Replacements in a minibinder against bacteriohemerythrin

The target is bacteriohemerythrin from Gammaproteobacteria.

Target sequence: MQLQWSSELELGIPVIDSQHQRIVEYINSVEQANHDQEKMRIILNELIDYTISHFAFEESLMEEAGYTFAKAHKKVHQLFTRRVETFTTRLDAGEDITNDLLIVLKSWLVNHIKRDDKDYSDIVKANLHAATTRTKARQGTWFNRLFG

Starting binder sequence: SAEEIAEEIEDVKEFLDKVPYYIHEIIDLFLQFKPDAPPEEVEEVMKEVIELVLELLKLRAKLRKVLIELKEELEDEDDDDDRRRRDDDDDDD

The predicted pose of the binder on its target:
């Protein structure tokens, strides 16, 4: 069953939303490859490269905004990427990875966007707005107790 | 103000809920990676995961301490209000 883009996946950061839509397209391409090993190799390599670039961009935004869980989020990205990279080894060994890869990608992507990425979206949007208006984003006094 | 303290308490509670969520997600992802990876890579990643989980647990402890401090400040605000009202009522005796 193909993934459908929906407003539930939108974070309200246009570049990020476009990158997530592109990743959805890659996942649907995995399904459409119809177990073709040559097509799968091309798609998997492109998906991995795109995802790494996308994660690096997200991590930059999170770090600049001071998102408290940026380090944890980055580890989630690294672990997912390493998991997907193990599929290249299995594919090189001649295994048909299509069904297993789709399960991993579909279950992870939706949860990651709706929970992990949603969590950073407010502070990243506030930081981008503050840069535009040249105002510093304000934190509650508890933040100073924790980090001050 | 008491209202501002109550808002900060809710903010801290929200952050506290995120700590176990990330710990579980990181552990789940590691367990999914482990079976397909070389043993030396698994050991390296496991050390990274353990180190990060320890950092997250330290963050949780700090957040709990801040929460306790905020709750005490809120109680002091309520006690001050009660003491002022009680003093007014005691004068009626």
């Amino acid at each position: 069953m193909q993934l459908q883009w929906s407003s539930e996946l939108e974070l309200g950061i246009p570049v990020i939303d476009s990158q997530h839509q592109r990743i959805v397209e890659y996942i649907n391409s995995v399904e459409q490859a119809n177990h073709d090993q040559e097509k799968m190799r091309i798609i998997l390599n492109e998906l991995i490269d795109y995802t790494i670039s996308h994660f690096a961009f997200e991590e930059s935004l999170m770090e600049e905004a001071g998102y408290t869980f940026a380090k944890a989020h980055k580890k989630v990205h690294q672990l997912f990427t390493r998991r997907v990279e193990t599929f290249t080894t299995r594919l090189d060994a001649g295994e048909d990875i299509t069904n297993d890869l789709l399960i991993v990608l579909k279950s992870w992507l939706v949860n990651h966007i709706k929970r992990d990425d949603k969590d950073y979206s407010d502070i990243v949007k506030a930081n981008l707005h503050a840069a535009t208006t040249r105002t510093k984003a304000r934190q509650g006094t508890w933040f100073n107790r924790l980090f001050g | 103000s008491a209202e501002e303290i109550a808002e900060e308490i809710e903010d801290v509670k929200e952050f506290l809920d995120k700590v176990p969520y990330y710990i579980h997600e990181i552990i789940d992802l590691f367990l999914q990676f482990k079976p397909d990876a070389p043993p030396e890579e698994v050991e390296e990643v496991m050390k990274e995961v353990i180190e990060l989980v320890l950092e997250l647990l330290k963050l949780r402890a700090k957040l709990r301490k801040v929460l306790i401090e905020l709750k005490e400040e809120l109680e002091d605000e309520d006690d001050d209000d009660d003491r002022r009202r009680r003093d007014d009522d005691d004068d009626d005796d």

Every structure and effect described here comes from computational prediction, and no binding has been measured.

Step 1. What does p.Tyr22Thr/p.Phe33Val, in the binder's first helix, do to the starting design? Prediction: The modelled interaction gets much weaker, and the binder has no reliable placement. In the starting design, binder Tyr22 hydrogen-bonds to target Tyr67 and His73 and rests against Phe69, Ala72 and Val76, while binder Phe33 lies on target Arg82 and Thr86. Threonine and valine are probably too short to stand in for these rings. The starting design remains the baseline.

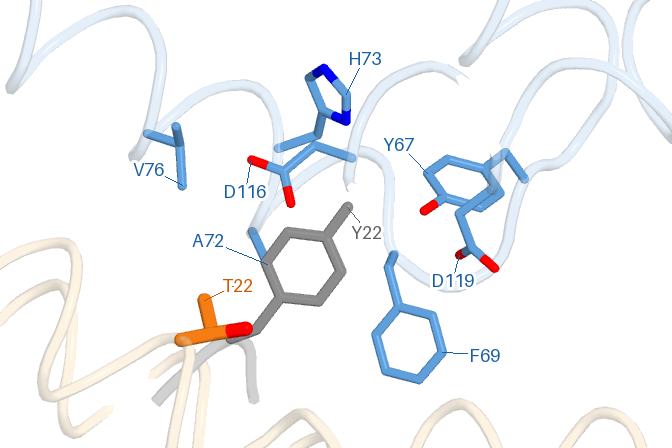
Position of p.Tyr22Thr near target Tyr67, Phe69 and His73, overlaid on the baseline pose, with the old side chain gray, the new one orange and target residues blue. Each close-up shows one of several predicted models, with close polar atoms joined by dashes; the text follows the consensus of the predictions, so the two can differ.

Step 2. How does the binder respond to p.Glu8Ala/p.Leu70Trp, one replacement in each helix? Prediction: The modelled interaction weakens sharply, with no dependable pose. Alanine cannot make the hydrogen bonds from binder Glu8 to target Thr141. Binder Leu70 only grazes target Trp142 and Arg145, and a bulky tryptophan might crowd that spot. Either could be responsible, and both are dropped.

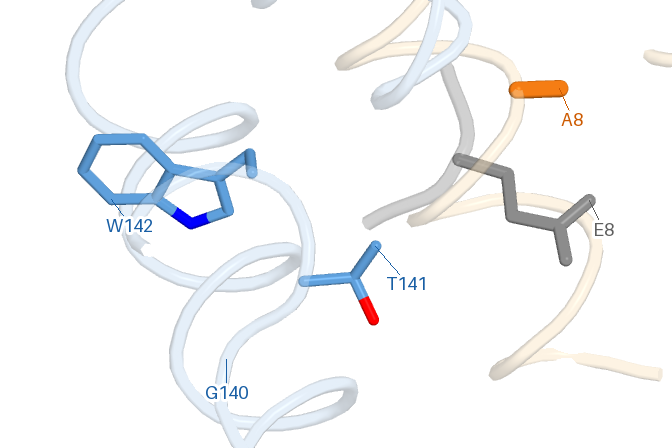
The site of p.Glu8Ala beside target Thr141 and Trp142.

Step 3. What follows from p.Tyr22Asn/p.Glu48Tyr, in the first and second helices? Prediction: A much weaker modelled interaction results, without a trustworthy pose. Asparagine can hydrogen-bond but lacks the reach and flat ring of binder Tyr22. Replacing binder Glu48 also removes the charge that pairs with target Lys75 and Arg82. Both losses are plausible causes, and the baseline stands.

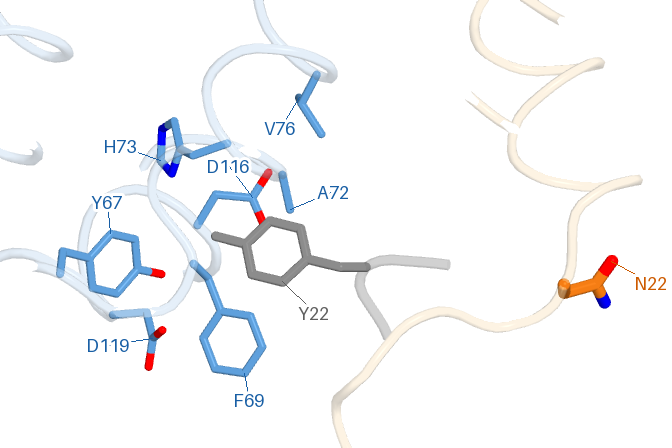
Position of p.Tyr22Asn near target Tyr67, Phe69 and His73, overlaid on the baseline pose.

Step 4. What is the effect of p.Lys18Ser/p.Phe33Trp, both in the first helix? Prediction: The modelled interaction gets stronger. Binder Ser18 still touches target Phe69 and trades lysine's salt bridge with target Asp119 for a hydrogen bond. Binder Trp33 lies against target Arg82 and Arg83, whereas phenylalanine met Arg82 and Thr86. A broad indole ring suits arginine side chains, which may explain the gain, though neither replacement is tested alone. This design becomes the baseline.

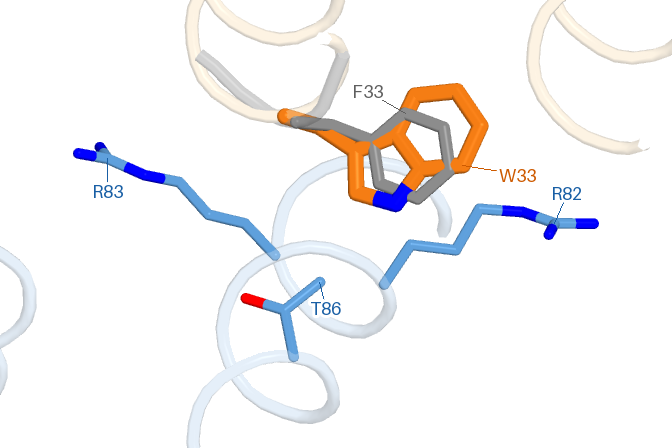
The site of p.Phe33Trp with target Arg82, Arg83 and Thr86.

Step 5. How does p.Glu25Lys/p.Leu52Val, one in each helix, compare with the baseline? Prediction: The modelled interaction is about the same. Binder Glu25 sits near the like charge of target Asp116; lysine turns that into a salt bridge and hydrogen-bonds to target Asn111. The shorter binder Val52 keeps target Lys75 but loses Lys71. The better charge pairing brings no net benefit, and neither replacement is kept.

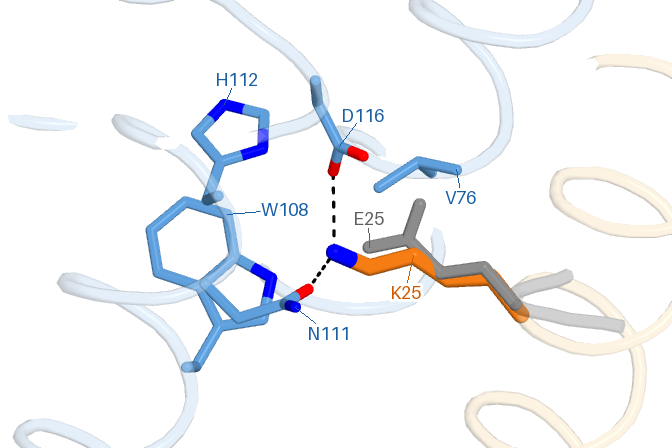
The site of p.Glu25Lys with target Val76, Asn111 and Asp116.

Step 6. What happens with p.Tyr21Lys/p.Glu69Leu, in the first and second helices? Prediction: The modelled interaction becomes far weaker, and the binder's position is uncertain. In the baseline, binder Tyr21 lies along target Arg115 and hydrogen-bonds to Asp116, and binder Glu69 forms a salt bridge with target Arg145. Lysine would put a positive charge beside Arg115, and leucine cannot pair with Arg145. The pair is discarded.

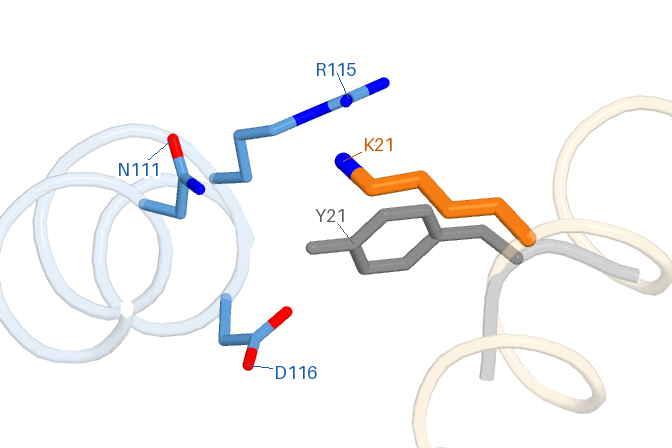
Position of p.Tyr21Lys near target Arg115 and Asp116, overlaid on the baseline pose.

Step 7. What comes of p.Glu8Asp/p.Asp11Glu, early in the first helix? Prediction: The modelled interaction strengthens. Binder Asp8 gives up the hydrogen bonds to target Thr141 but still touches Trp142. The longer binder Glu11 keeps its contact with target Trp142 and adds a hydrogen bond to it. Shifting the longer acid about a turn along the helix may fit this tryptophan better. Both replacements enter the baseline.

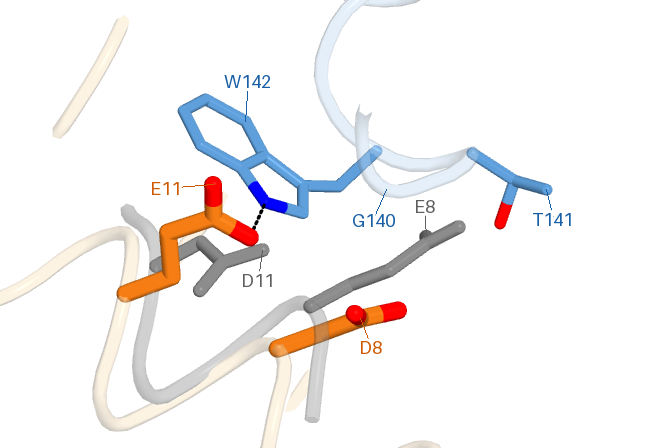
The sites of p.Glu8Asp/p.Asp11Glu beside target Thr141 and Trp142.

Step 8. What does p.Val19Ala/p.Lys62Arg, one in each helix, do? Prediction: The modelled interaction hardly changes. Binder Ala19 still reaches target Phe69, as valine does. Binder Lys62 only brushes target Leu146, whereas arginine rests on it and hydrogen-bonds to its backbone. The smaller side chain seems tolerated and the extra bond yields no net gain, so the baseline stays.

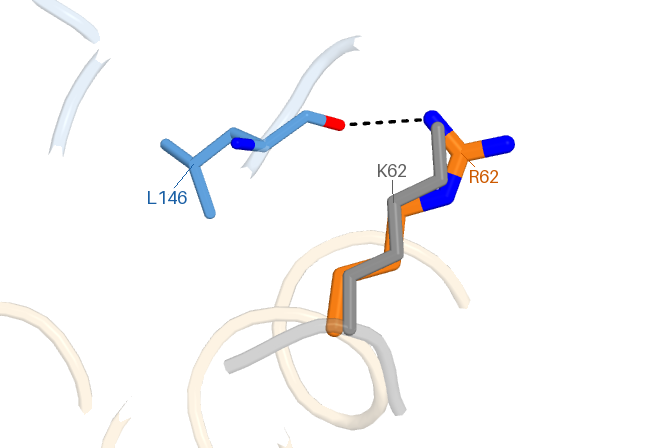
The site of p.Lys62Arg next to target Leu146.

Step 9. How does the design fare with p.Asp8Met/p.Leu52Ile, in the first and second helices? Prediction: The modelled interaction stays roughly level. Binder Met8 touches target Trp142 as aspartate does, suggesting that a charge is not essential there. Binder Ile52 keeps target Lys71 and exchanges Lys75 for Ala72. Small gains and losses of packing elsewhere may cancel out. Neither replacement is carried forward.

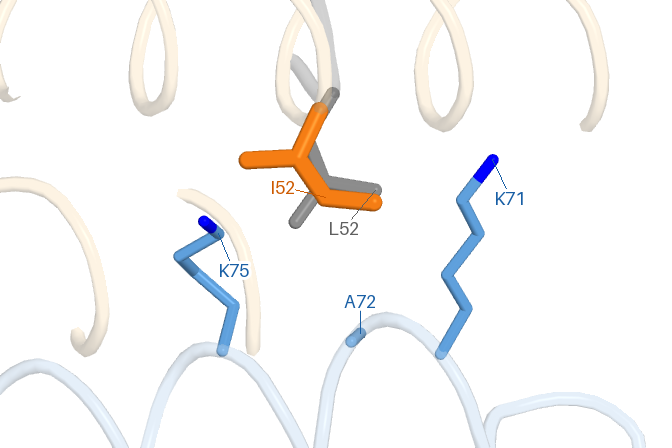
The site of p.Leu52Ile with target Lys71, Ala72 and Lys75.

Step 10. What results from p.Phe30Asp/p.Val66Ala, one in each helix? Prediction: The modelled interaction gets much weaker. Binder Ala66 loses valine's contacts with target Trp142 and Arg145. Binder Phe30 scarcely meets target Leu79, while aspartate presses against it, placing a charge on a nonpolar side chain. Losing the ring might also unsettle the binder's own fold. The baseline is retained.

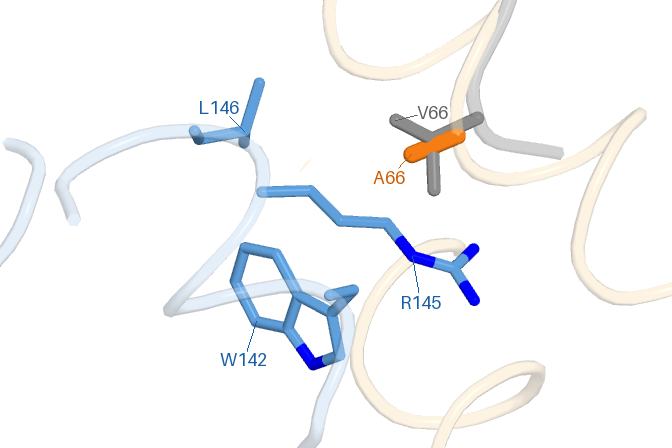
The site of p.Val66Ala with target Trp142, Arg145 and Leu146.

Step 11. What about p.Asp8Glu/p.Asp36Leu, in the first helix and the loop after it? Prediction: A large weakening of the modelled interaction follows, with no reliable placement. In the baseline, binder Asp8 touches target Trp142 and binder Asp36 touches target Thr86. Earlier designs form a complex with Glu8, so suspicion leans toward leucine in a loop that may need a small polar residue. Glu8 could also fit poorly beside binder Glu11. Neither is adopted.

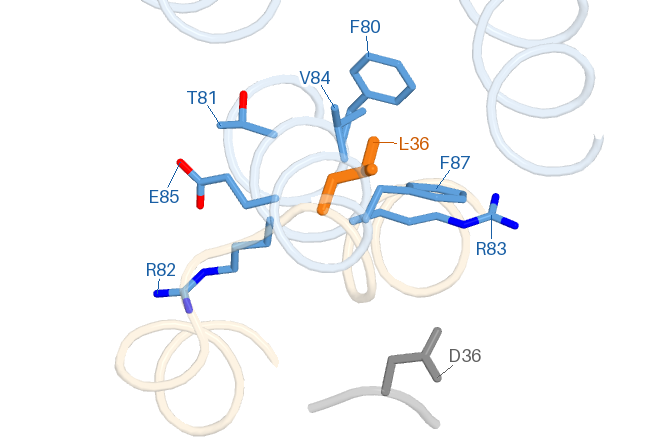
Position of p.Asp36Leu near target Arg82, Arg83 and Glu85, overlaid on the baseline pose.

Step 12. What is the effect of p.Glu11Ile/p.Leu52Val, in the first and second helices? Prediction: The modelled interaction holds about steady. Binder Ile11 loses the hydrogen bond to target Trp142 but still leans on it, so nonpolar contact may serve as well. Binder Val52 again keeps target Lys75 and loses Lys71, which binder Glu55 now rests against. The baseline is unchanged.

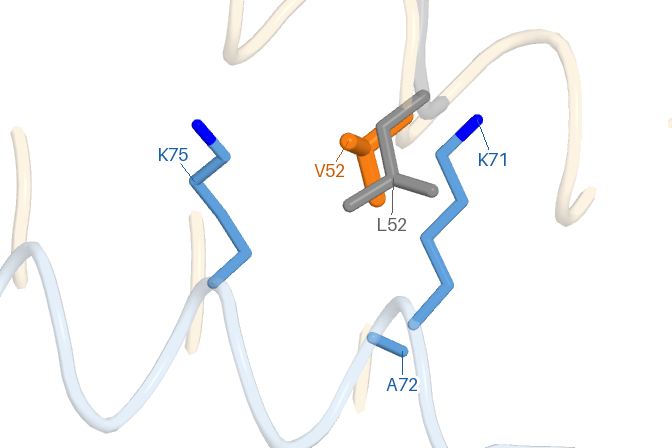
The site of p.Leu52Val with target Lys71, Ala72 and Lys75.

Step 13. How does p.Trp33Asp/p.Lys62Met, one in each helix, affect the complex? Prediction: The modelled interaction is far weaker, and no dependable pose emerges. Aspartate complements the charge of target Arg82 and Arg83 but lacks the broad face that binder Trp33 lays against them. Binder Lys62 has little contact with the target, making the lost ring the likelier cause. Both replacements are set aside.

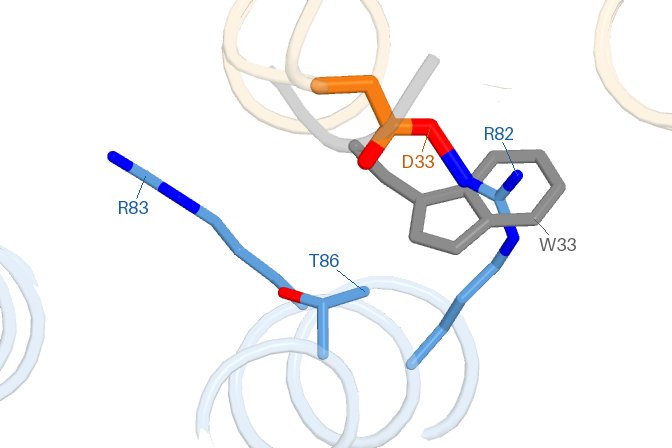
The site of p.Trp33Asp with target Arg82, Arg83 and Thr86.

Step 14. What follows from p.Phe30Glu/p.Glu73Ile, in the first and second helices? Prediction: The modelled interaction weakens greatly. Binder Ile73 cannot keep glutamate's salt bridge with target Arg145, and binder Val66 also slips off that arginine. Binder Glu30, like phenylalanine, only skims target Leu79, so any harm it does may lie within the binder's fold. The baseline stands.

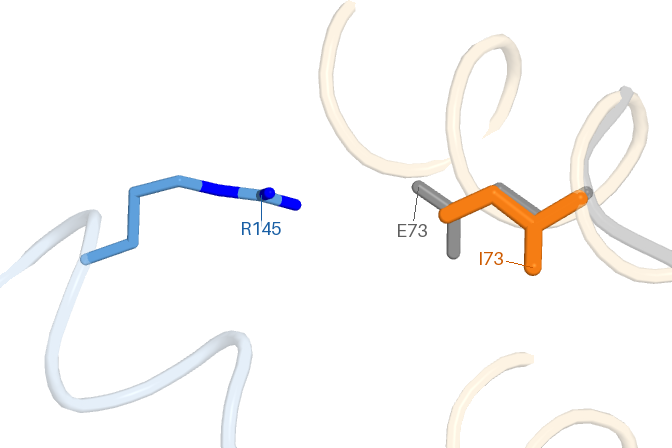
The site of p.Glu73Ile next to target Arg145.

Step 15. What does p.Asp36Asn/p.Glu69Thr, in the connecting loop and second helix, do? Prediction: The modelled interaction gets much weaker, and the binder adopts a different pose. Binder Asp36 touches target Thr86 and binder Glu69 pairs with target Arg145, but neither new residue holds a lasting contact. Removing acids from opposite ends of the interface may loosen the original arrangement. The pair is dropped.

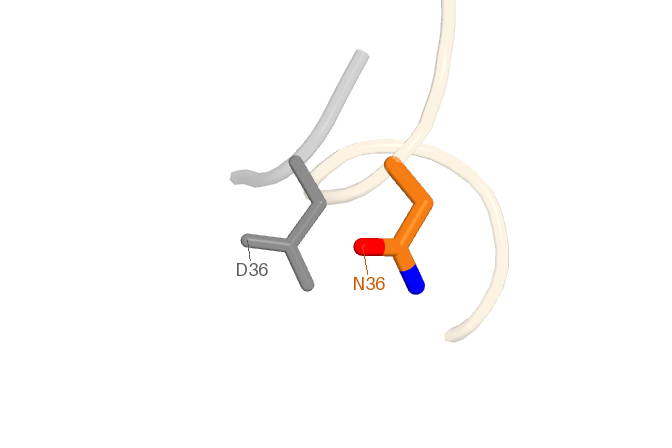
The site of p.Asp36Asn, with the old binder overlaid on the new pose and no target residue close enough to draw.

Step 16. How does p.Val66Gln/p.Glu73Asp, both in the second helix, compare? Prediction: There is little change in the modelled interaction. Binder Gln66 keeps target Trp142 but loses Arg145, and the shorter binder Asp73 no longer bridges to that arginine. This salt bridge therefore seems dispensable, which points toward the loss of binder Phe30 in step 14, though Ile73 could do its own harm. The baseline stays.

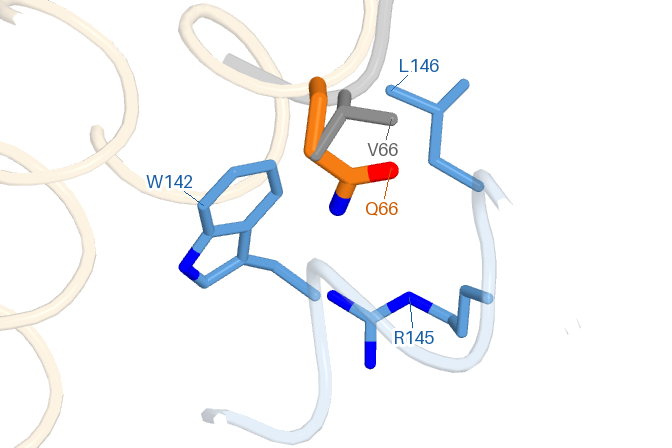
The site of p.Val66Gln with target Trp142, Arg145 and Leu146.

Step 17. What happens with p.Ser18Arg/p.Asp93Gln, in the first helix and at the binder's C-terminus? Prediction: The modelled interaction is essentially unchanged. Binder Arg18 keeps serine's contact with target Phe69 and restores a salt bridge to target Asp119. Binder residue 93 has no lasting target contact in either form. The bridge appears to add little, and neither replacement is kept.

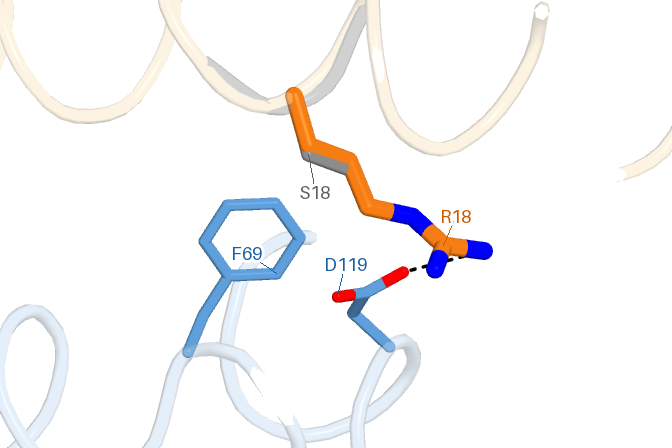
The site of p.Ser18Arg with target Phe69 and Asp119.

Step 18. What comes of p.Glu41Ser/p.Glu69Arg, both in the second helix? Prediction: The modelled interaction becomes much weaker, leaving the binder's position unresolved. In the baseline, binder Glu41 pairs with target Arg82 and binder Glu69 with target Arg145. Serine removes the first attraction, and arginine would turn the second into repulsion. The baseline is retained.

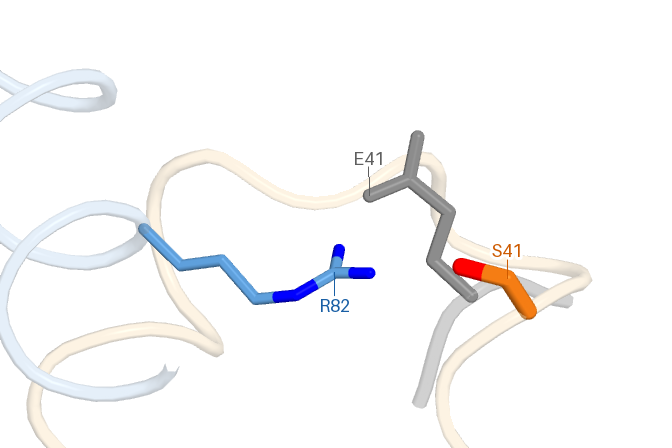
Position of p.Glu41Ser near target Arg82, overlaid on the baseline pose.

The best design is the one from step 7, carrying p.Glu8Asp/p.Asp11Glu/p.Lys18Ser/p.Phe33Trp. Its modelled interaction is much stronger than that of the starting design.

Final binder sequence: SAEEIAEDIEEVKEFLDSVPYYIHEIIDLFLQWKPDAPPEEVEEVMKEVIELVLELLKLRAKLRKVLIELKEELEDEDDDDDRRRRDDDDDDD

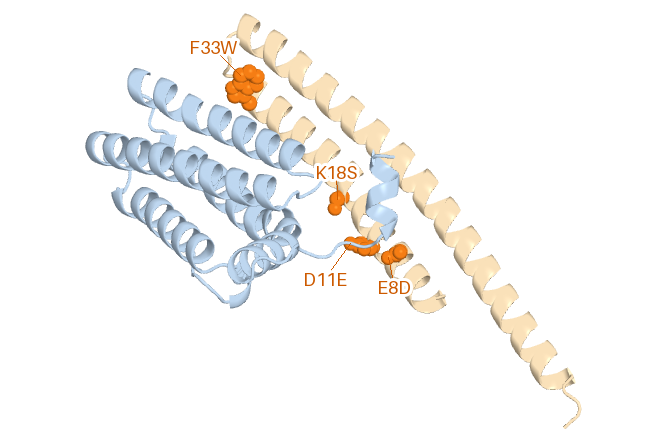
The final complex, with the target pale blue, the binder pale orange and side chains that differ from the start as orange spheres.

Because replacements come in pairs, lessons about single positions are inferences. The predictions favor aromatic rings along the binder's first helix: Tyr21 against target Arg115 and Asp116, Tyr22 reaching target Tyr67, Phe69 and His73, and Trp33 across target Arg82 and Arg83. Binder Phe15, Ile26, Leu29, Leu56, Leu59 and Leu63, never varied here, cover the nonpolar surface formed by target Phe69, Ala72, Val76, Leu79, Trp142 and Leu146.

The predictions also favor acids facing the target's basic residues, especially binder Glu69 at target Arg145, and probably binder Glu41 at target Arg82 and binder Glu48 at target Lys75. Around target Trp142 they favor binder Asp8 with Glu11, and a side chain larger than alanine at binder position 66. Binder positions 18, 19, 25 and 52 accept some variety, and extra polar bonds from 18, 25 or 62 bring no net predicted gain. The changes to avoid are shrinking the rings at binder positions 21, 22 and 33, putting an acid in place of binder Phe30, and giving up binder Asp36 or Glu69.